# A nanobody against a DUF2442 protein, one step at a time

The target was a DUF2442 domain-containing protein from Bacillota, or possibly one domain of it.

Target sequence: MEGRPITKVEPMENGMLQVTFDTGNFVTVDMKPRFTGFRFGALQHSDIWNSADTDGSFVHWYKSGCPAPVAELAYDEIMKMTLGKSY

Starting nanobody (VHH): QVQLVESGGGLVQAEGSLRLSCLVSGDFFVNFGVGWYRQAPGKQREFVARITNNGYKNYADSVRGRFTISKDNSKKTLYLQMGSLQPEDTAVYYCRLYSRSGYWGQGTQVTVSS

Here is the predicted structure of the unmutated complex.
Amino acid sequence: MEGRPITKVEPMENGMLQVTFDTGNFVTVDMKPRFTGFRFGALQHSDIWNSADTDGSFVHWYKSGCPAPVAELAYDEIMKMTLGKSY
Amino acid sequence: QVQLVESGGGLVQAEGSLRLSCLVSGDFFVNFGVGWYRQAPGKQREFVARITNNGYKNYADSVRGRFTISKDNSKKTLYLQMGSLQPEDTAVYYCRLYSRSGYWGQGTQVTVSS
Repeated sequence: MEGRPITKVEPMENGMLQVTFDTGNFVTVDMKPRFTGFRFGALQHSDIWNSADTDGSFVHWYKSGCPAPVAELAYDEIMKMTLGKSY
Repeated sequence: QVQLVESGGGLVQAEGSLRLSCLVSGDFFVNFGVGWYRQAPGKQREFVARITNNGYKNYADSVRGRFTISKDNSKKTLYLQMGSLQPEDTAVYYCRLYSRSGYWGQGTQVTVSS
């Protein structure tokens, strides 16, 4: 059986991403500071931001018409962001 | 374990319509995005449409405006309403669950005659 630590993702206003785990607990991650970087810059566009989805281990975002994600965020990265570690 | 079963394929005349269904067994349907791909003989499998867990819909350019993806969480069923069908839409249509492992159905044949 494959592990699926992320069970839900909800893109919210002002670049806030709510990520729900298999325990039922959730965190809210502020992605807005990362919109100026190369990796997550596409998320500035609301249609891409609102496409957030999960495969159980990653959060993915998509561009219209494209099957491959244009950005992704791993479970381990989310945990680092939420466990109080310096960037 | 997850199983996906497509249905609704068949033979249809050009400009006709069909509605495909994909029943997803297991507990994962509401957690993940789901979508449709198709494969014509001698060609690679290609993306058709996706609907995310939050209801965001994404279409290949070749079907935008003609096909509509939807889902019913209570029935664990993914749908593809296909309109204005053309012979070029002839293919085996597969549903997919976008979990990390990725799950595919067995496919349903759509044949569009001129």

Residues are numbered sequentially along each chain, without an antibody numbering scheme. All structures and binding outcomes here were predicted by computer, and none was measured.

## The site

The nanobody's three binding loops, CDR1 to CDR3, gathered around target residues Asp53 to Gly56. CDR1 also reached target Arg4 and Thr7, while CDR3 met target Glu2 and Phe58. CDR2 touched target Val9, Asn50 and Ser51 and, together with the framework, covered the target loop from Tyr62 to Pro67.

Each step mutated the nanobody and was compared with the baseline, the best design up to that point.

## CDR1 and CDR3 around the target's central loop

Tyr98Asn, in CDR3, ranked about level with the baseline and was not kept. The tyrosine had only grazed target Thr54 and Asp55, whereas the asparagine hydrogen-bonded to target Tyr62. Binder Arg50 gained a bond to the backbone of target Cys66, but CDR1 lost contacts with target Thr7 and Gly56, so gains and losses may have cancelled.

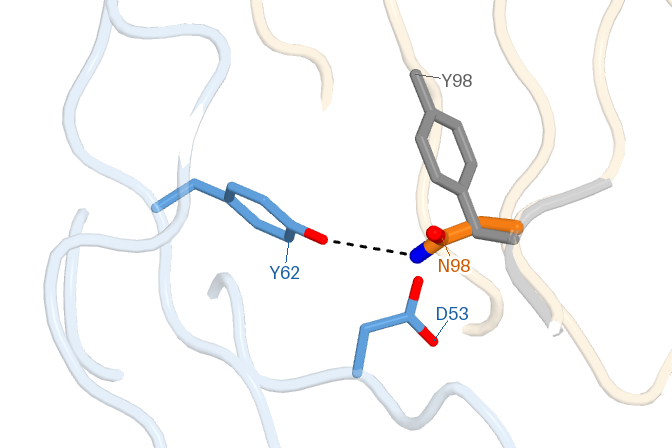
Tyr98Asn beside target Asp53 and Tyr62, with the old side chain in gray, the new one in orange and target residues in blue. Each close-up shows one of several predicted models, with close polar atoms joined by dashes; some don't hold up in repeat predictions, and the text doesn't count them.

Phe32Gln, in CDR1, ranked far worse and was dropped. The ring had rested against target Thr54, Asp55 and Gly56, and the variant could not be placed reliably on the target. A flat, nonpolar ring probably covered this loop in a way that a flexible, polar amide could not.

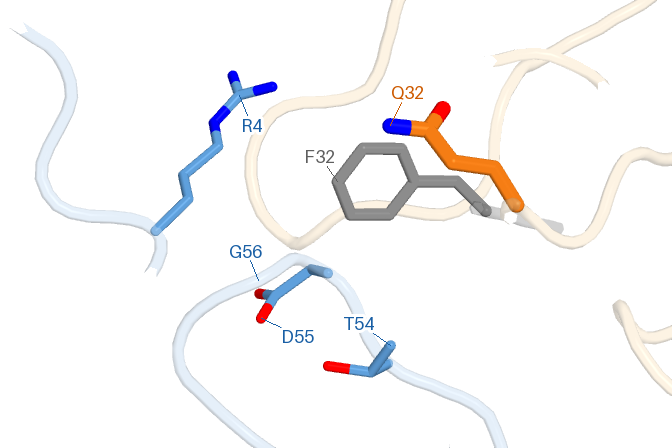
Phe32Gln with target Arg4, Thr54, Asp55 and Gly56.

With Ser99Gly in CDR3, the design ranked far worse, so the baseline stood. No dependable model of the complex emerged, although the serine had merely brushed target Asp55. That contact did not explain the result; glycine may have made the loop too flexible.

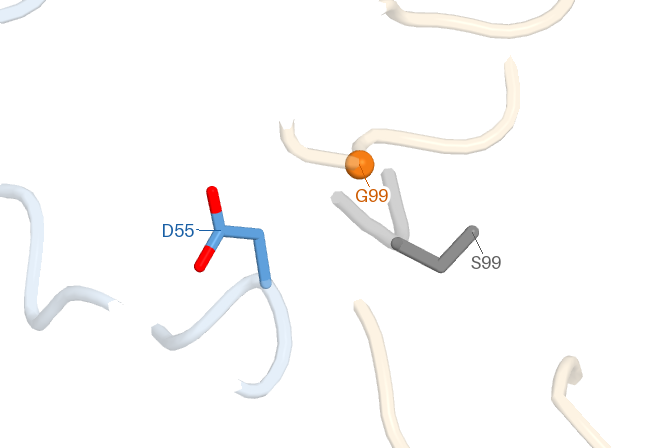
Ser99Gly next to target Asp55.

Gly33Ala, in CDR1, ranked worse and was set aside. The glycine's backbone hydrogen bond to target Asp53 gave way to simple packing, and binder Arg50 shifted its bond from the backbone of target Pro67 to that of Cys66. Even a methyl group may have crowded the aspartate.

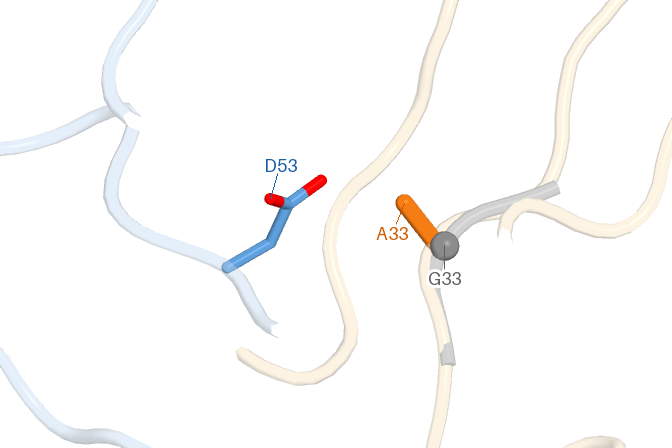
Gly33Ala next to target Asp53.

Phe28Leu, also in CDR1, ranked better and became the baseline. Both side chains lay against target Arg4, so that contact did not require an aromatic ring. Binder Asn31 lost its hydrogen bond to the backbone of target Thr7, and the contacts offered no clear reason for the gain.

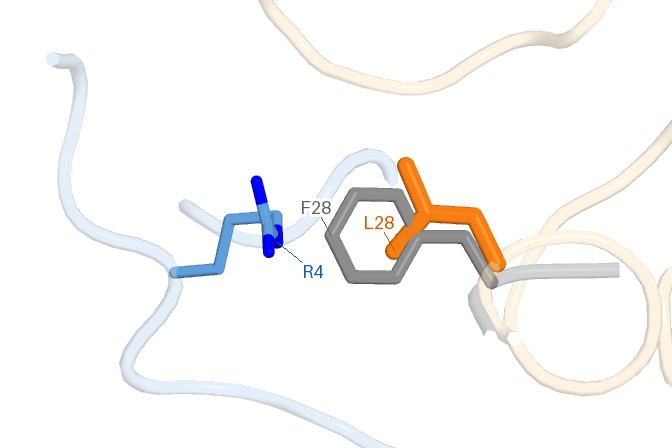
Phe28Leu beside target Arg4.

## CDR2 and its neighbours

Asn58Ile, in CDR2, ranked far worse and was discarded. The asparagine had sat against target Ser64 and hydrogen-bonded to the backbone of Gly65 and Cys66. Isoleucine, whose side chain cannot form such bonds, leaned on target Tyr62 instead. Although binder Arg50 gained a salt bridge to target Asp53, hydrogen bonds elsewhere to target Val9, Asp53 and Pro67 disappeared. The amide probably helped hold the wider interface in register.

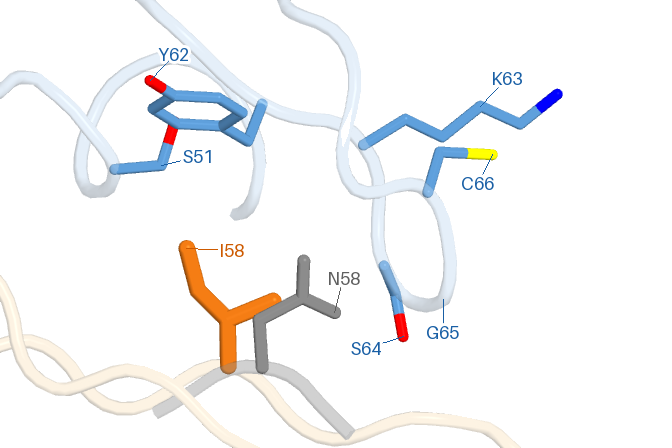
Asn58Ile with target Ser51 and the loop from Tyr62 to Cys66.

One step combined Gly33Glu, Thr52Ser and Tyr98Leu. It ranked far worse, and none of the three was kept. The variant had no trustworthy placement, and no single mutation could be blamed. Binder Gly33 and Thr52 had both contacted target Asp53, however, so a bulky, negative glutamate beside that aspartate was a plausible suspect.

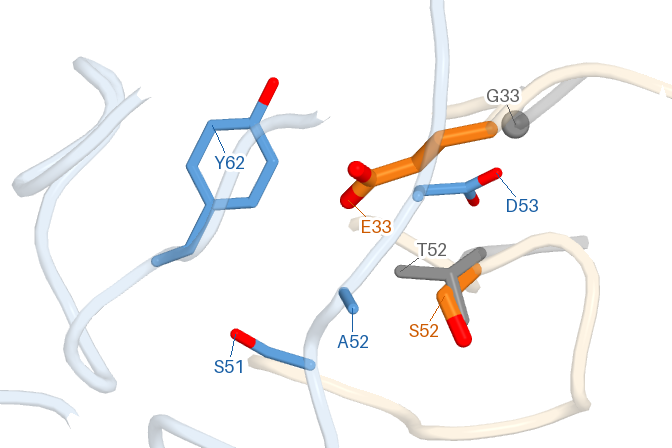
Gly33Glu and Thr52Ser with target Ser51, Ala52, Asp53 and Tyr62.

Together, Tyr56Phe, Asn58Thr and Tyr98His ranked worse, leaving the baseline in place. Binder Phe56 kept the tyrosine's contacts with target Asn50 and Ser51 and added Asp47, while binder His98 stayed peripheral. Threonine at position 58 made no lasting contact. Losing the asparagine's hydrogen bonds was a likely cost, consistent with Asn58Ile, though this step did not isolate it.

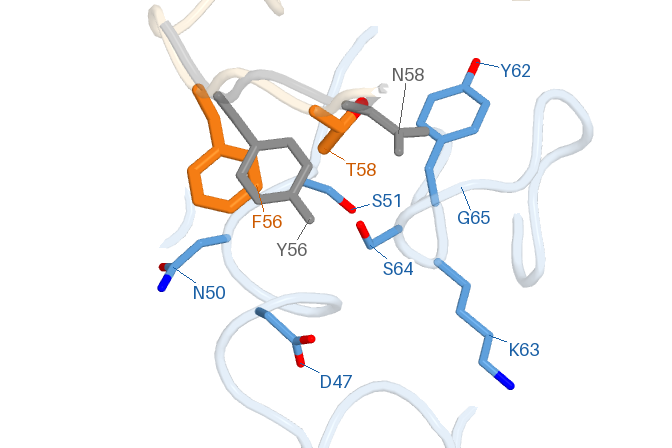
Tyr56Phe and Asn58Thr with target Asp47, Asn50, Ser51 and Tyr62 to Gly65.

Asn53Gln, in CDR2, ranked better and joined Leu28 in the baseline. The residue kept its backbone hydrogen bond to target Asp53, and now also bonded to the backbone of target Thr7 and Val9 and lay against Lys8. One extra methylene apparently let the amide reach this strand, whose backbone groups suit a side chain that can both donate and accept hydrogen bonds.

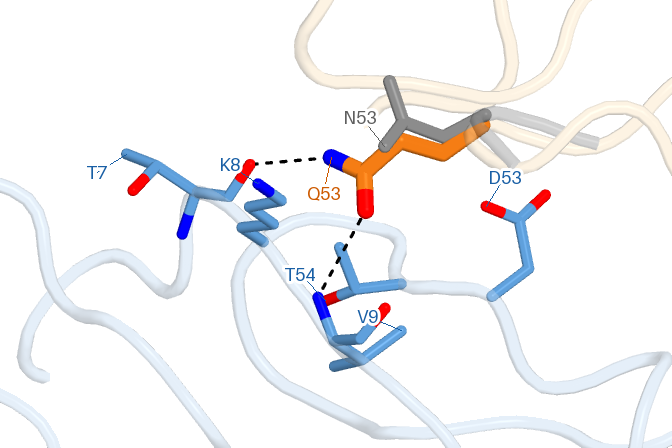
Asn53Gln with target Thr7, Lys8, Val9, Asp53 and Thr54.

## Facing target Thr7, Asp53 and Asp55

Asn31Tyr, in CDR1, left the ranking essentially unchanged, and the baseline stayed. The asparagine had skimmed target Thr7 and Thr54, while the tyrosine settled against Thr7. Binder Tyr56 gained contacts with target Asp47, and binder Phe32 lost its contact with target Gly56. Closer packing at Thr7 brought no evident net benefit.

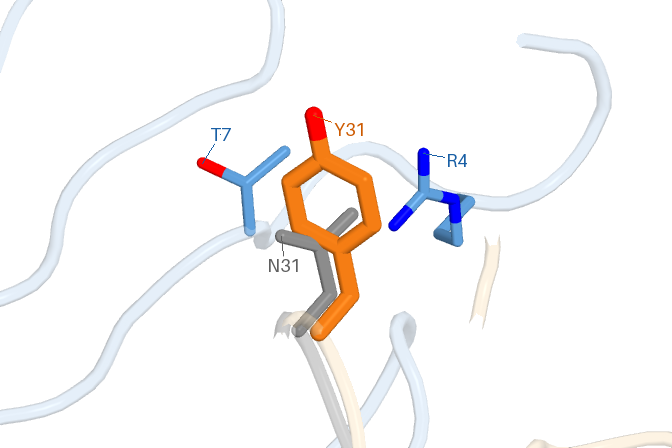
Asn31Tyr beside target Arg4 and Thr7.

The CDR2 mutation Thr52Ile ranked far worse and was not retained. Isoleucine kept the threonine's contact with target Asp53 and added Ser51. However, binder Gln53 lost its backbone bond to target Asp53, and binder Asn54 switched from the backbone of target Val9 to that of Asn50. The larger, nonpolar side chain seemed to push its neighbours out of position.

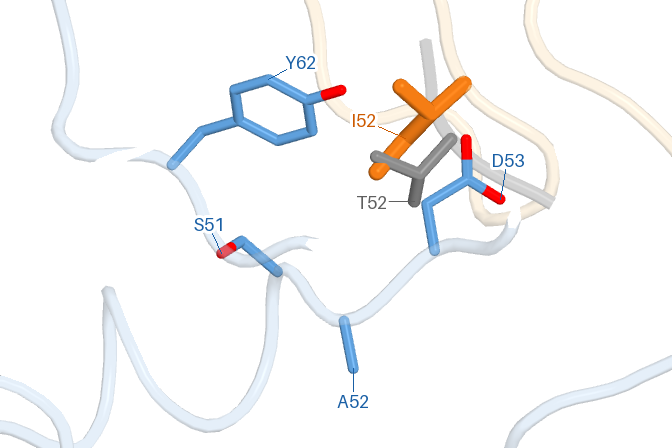
Thr52Ile with target Ser51, Ala52, Asp53 and Tyr62.

A variant carrying Asn31Leu, Gly33Ala and Tyr56Asn ranked far worse and was dropped. Its position on the target was too uncertain to show new contacts. Binder Asn31 and Gly33 had made only light contact in this baseline, while binder Tyr56 had rested on target Ser51. Gly33Ala had already cost something alone, and removing the ring may have added to that, but the effects could not be separated.

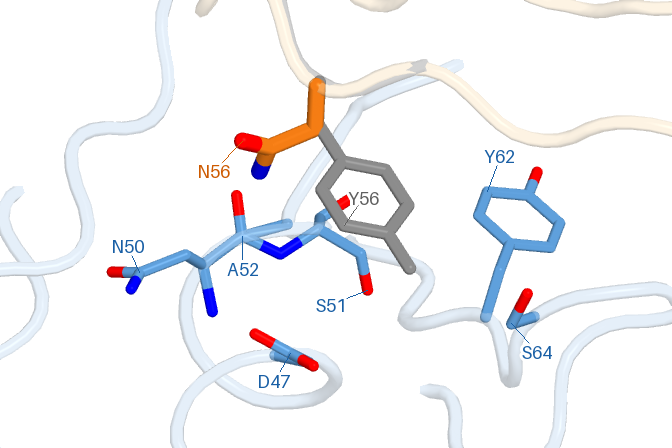
Tyr56Asn, with the variant laid onto the earlier design's pose, among target Asp47, Asn50, Ser51, Ala52, Tyr62 and Ser64.

Arg100Pro, in CDR3, ranked worse, so the arginine stayed. It had held target Asp55 through a salt bridge and a backbone-to-backbone hydrogen bond, and had lain against target Phe58. Proline only pressed against target Glu2 and Asp55. It has neither a positive charge nor a backbone NH, which probably made it a poorer partner for this acidic spot.

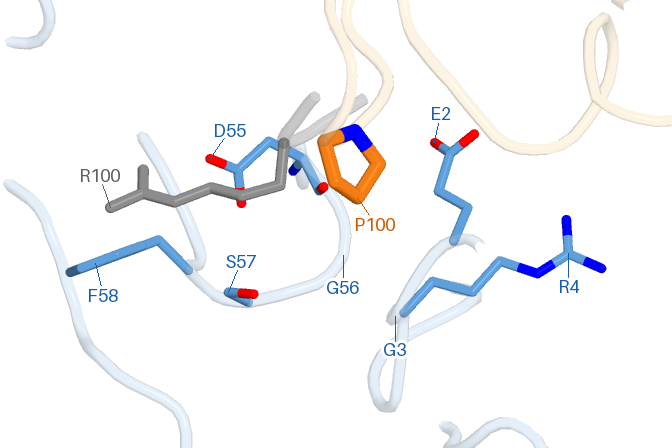
Arg100Pro with target Glu2 to Arg4 and Asp55 to Phe58.

Thr52Gly, Gln53Asp and Asn58Val, made together in CDR2, ranked far worse and were discarded. No convincing arrangement of the complex was found. The step removed the amides that had bonded to the target backbone at Thr7 and Val9 and at Gly65 and Cys66, and it put a negative charge near target Asp53. Any of these changes could have contributed, and the glycine's own effect was unknown.

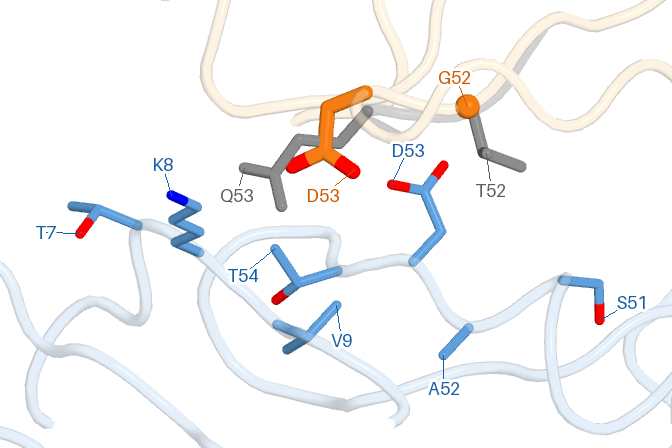
Gln53Asp and Thr52Gly, with the variant laid onto the earlier design's pose, near target Thr7 to Val9 and Ser51 to Thr54.

## Between the target's N-terminus and central loop

The combination of Asn31Tyr, Thr52Gly and Ser101Arg ranked better, and all three entered the baseline. Binder Tyr31 lay against target Thr7, and binder Gly52 made lighter contact with target Asp53 than threonine had. Binder Ser101 had no stable contact by this stage, whereas Arg101 bonded through its backbone to target Glu2. Binder Arg50 traded its bond to target Pro67 for a salt bridge with target Asp53, perhaps using room freed by the glycine. Since Asn31Tyr alone had been neutral, the gain probably involved one or both of the other mutations.

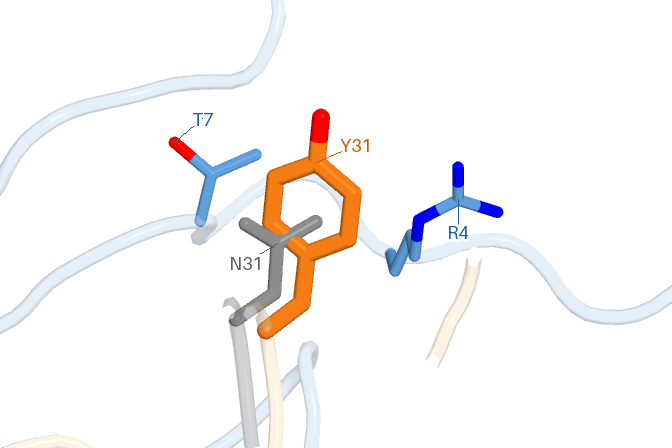
Asn31Tyr with target Arg4 and Thr7.

Tyr98Asn, tried on this new baseline, ranked about the same and was not adopted. Both residues only skirted target Thr54 and Asp55. Binder Arg50 gave up its salt bridge to target Asp53 and returned to target Pro67 at no apparent cost, which cautioned against crediting that bridge alone for the preceding gain.

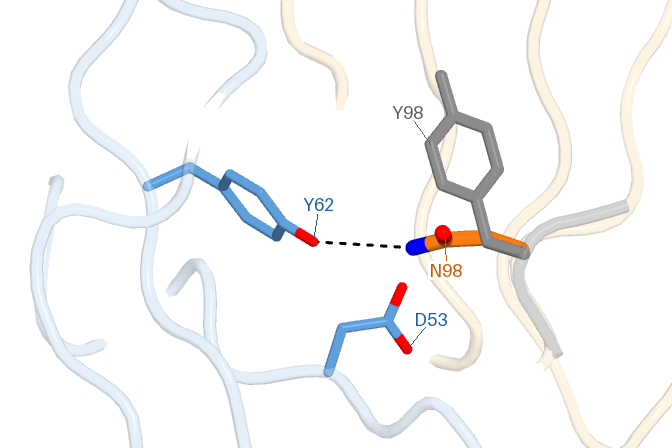
Tyr98Asn with target Asp53 and Tyr62.

Tyr31Arg made no real difference to the ranking, and the tyrosine remained. Where the ring had simply rested on target Thr7, arginine hydrogen-bonded to the backbone of target Gly3, Ile6 and Thr7. Binder Phe32 gained contact with target Gly3 but lost Arg4 and Gly56. That shift, or the cost of ordering a long side chain, may have offset the new bonds.

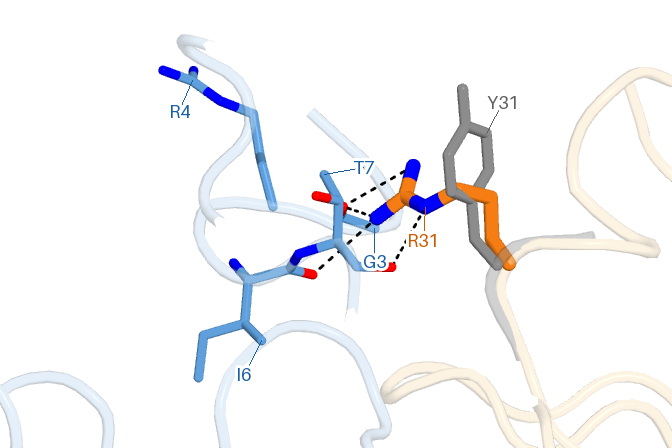
Tyr31Arg with target Gly3, Arg4, Ile6 and Thr7.

## The interface as a whole

The best design carried Phe28Leu, Asn31Tyr, Thr52Gly, Asn53Gln and Ser101Arg. It ranked far better than the starting nanobody, and its interface was predicted with confidence.

Final sequence: QVQLVESGGGLVQAEGSLRLSCLVSGDLFVYFGVGWYRQAPGKQREFVARIGQNGYKNYADSVRGRFTISKDNSKKTLYLQMGSLQPEDTAVYYCRLYSRRGYWGQGTQVTVSS

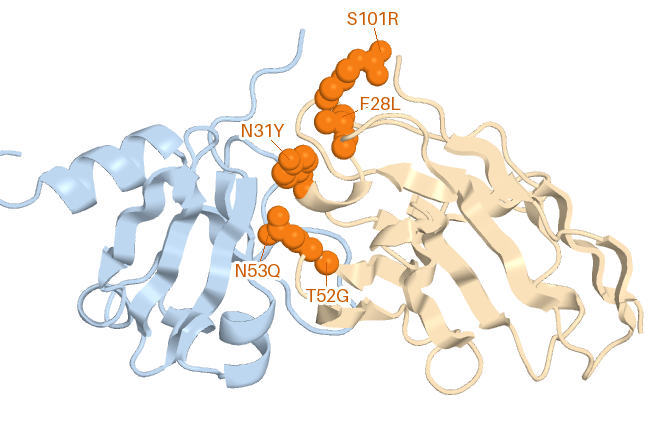
The whole final complex, with the target in pale blue, the binder in pale orange and side chains that differ from the start as orange spheres.

The predictions favored a binder that offered amides to the target's backbone: Gln53 for target Thr7 and Val9, and Asn58 for target Gly65 and Cys66. At the central loop they favored the aromatic ring of binder Phe32 and the positive charge of binder Arg100, paired with target Asp55. Leucine was preferred to phenylalanine at binder position 28, against target Arg4. Binder Phe47, Arg50, Asn54 and Arg64 also made contacts but were never varied.

Near target Asp53, the predictions favored small residues: glycine at binder position 33, and threonine or glycine at 52, although Gly52 and Arg101 were supported only as part of a combination. Binder positions 31 and 98 tolerated the single mutations tried, without benefit. The changes to avoid, by these predictions, were added bulk or probably negative charge beside target Asp53, replacement of binder Phe32 or Asn58, glycine at binder position 99 and proline at 100.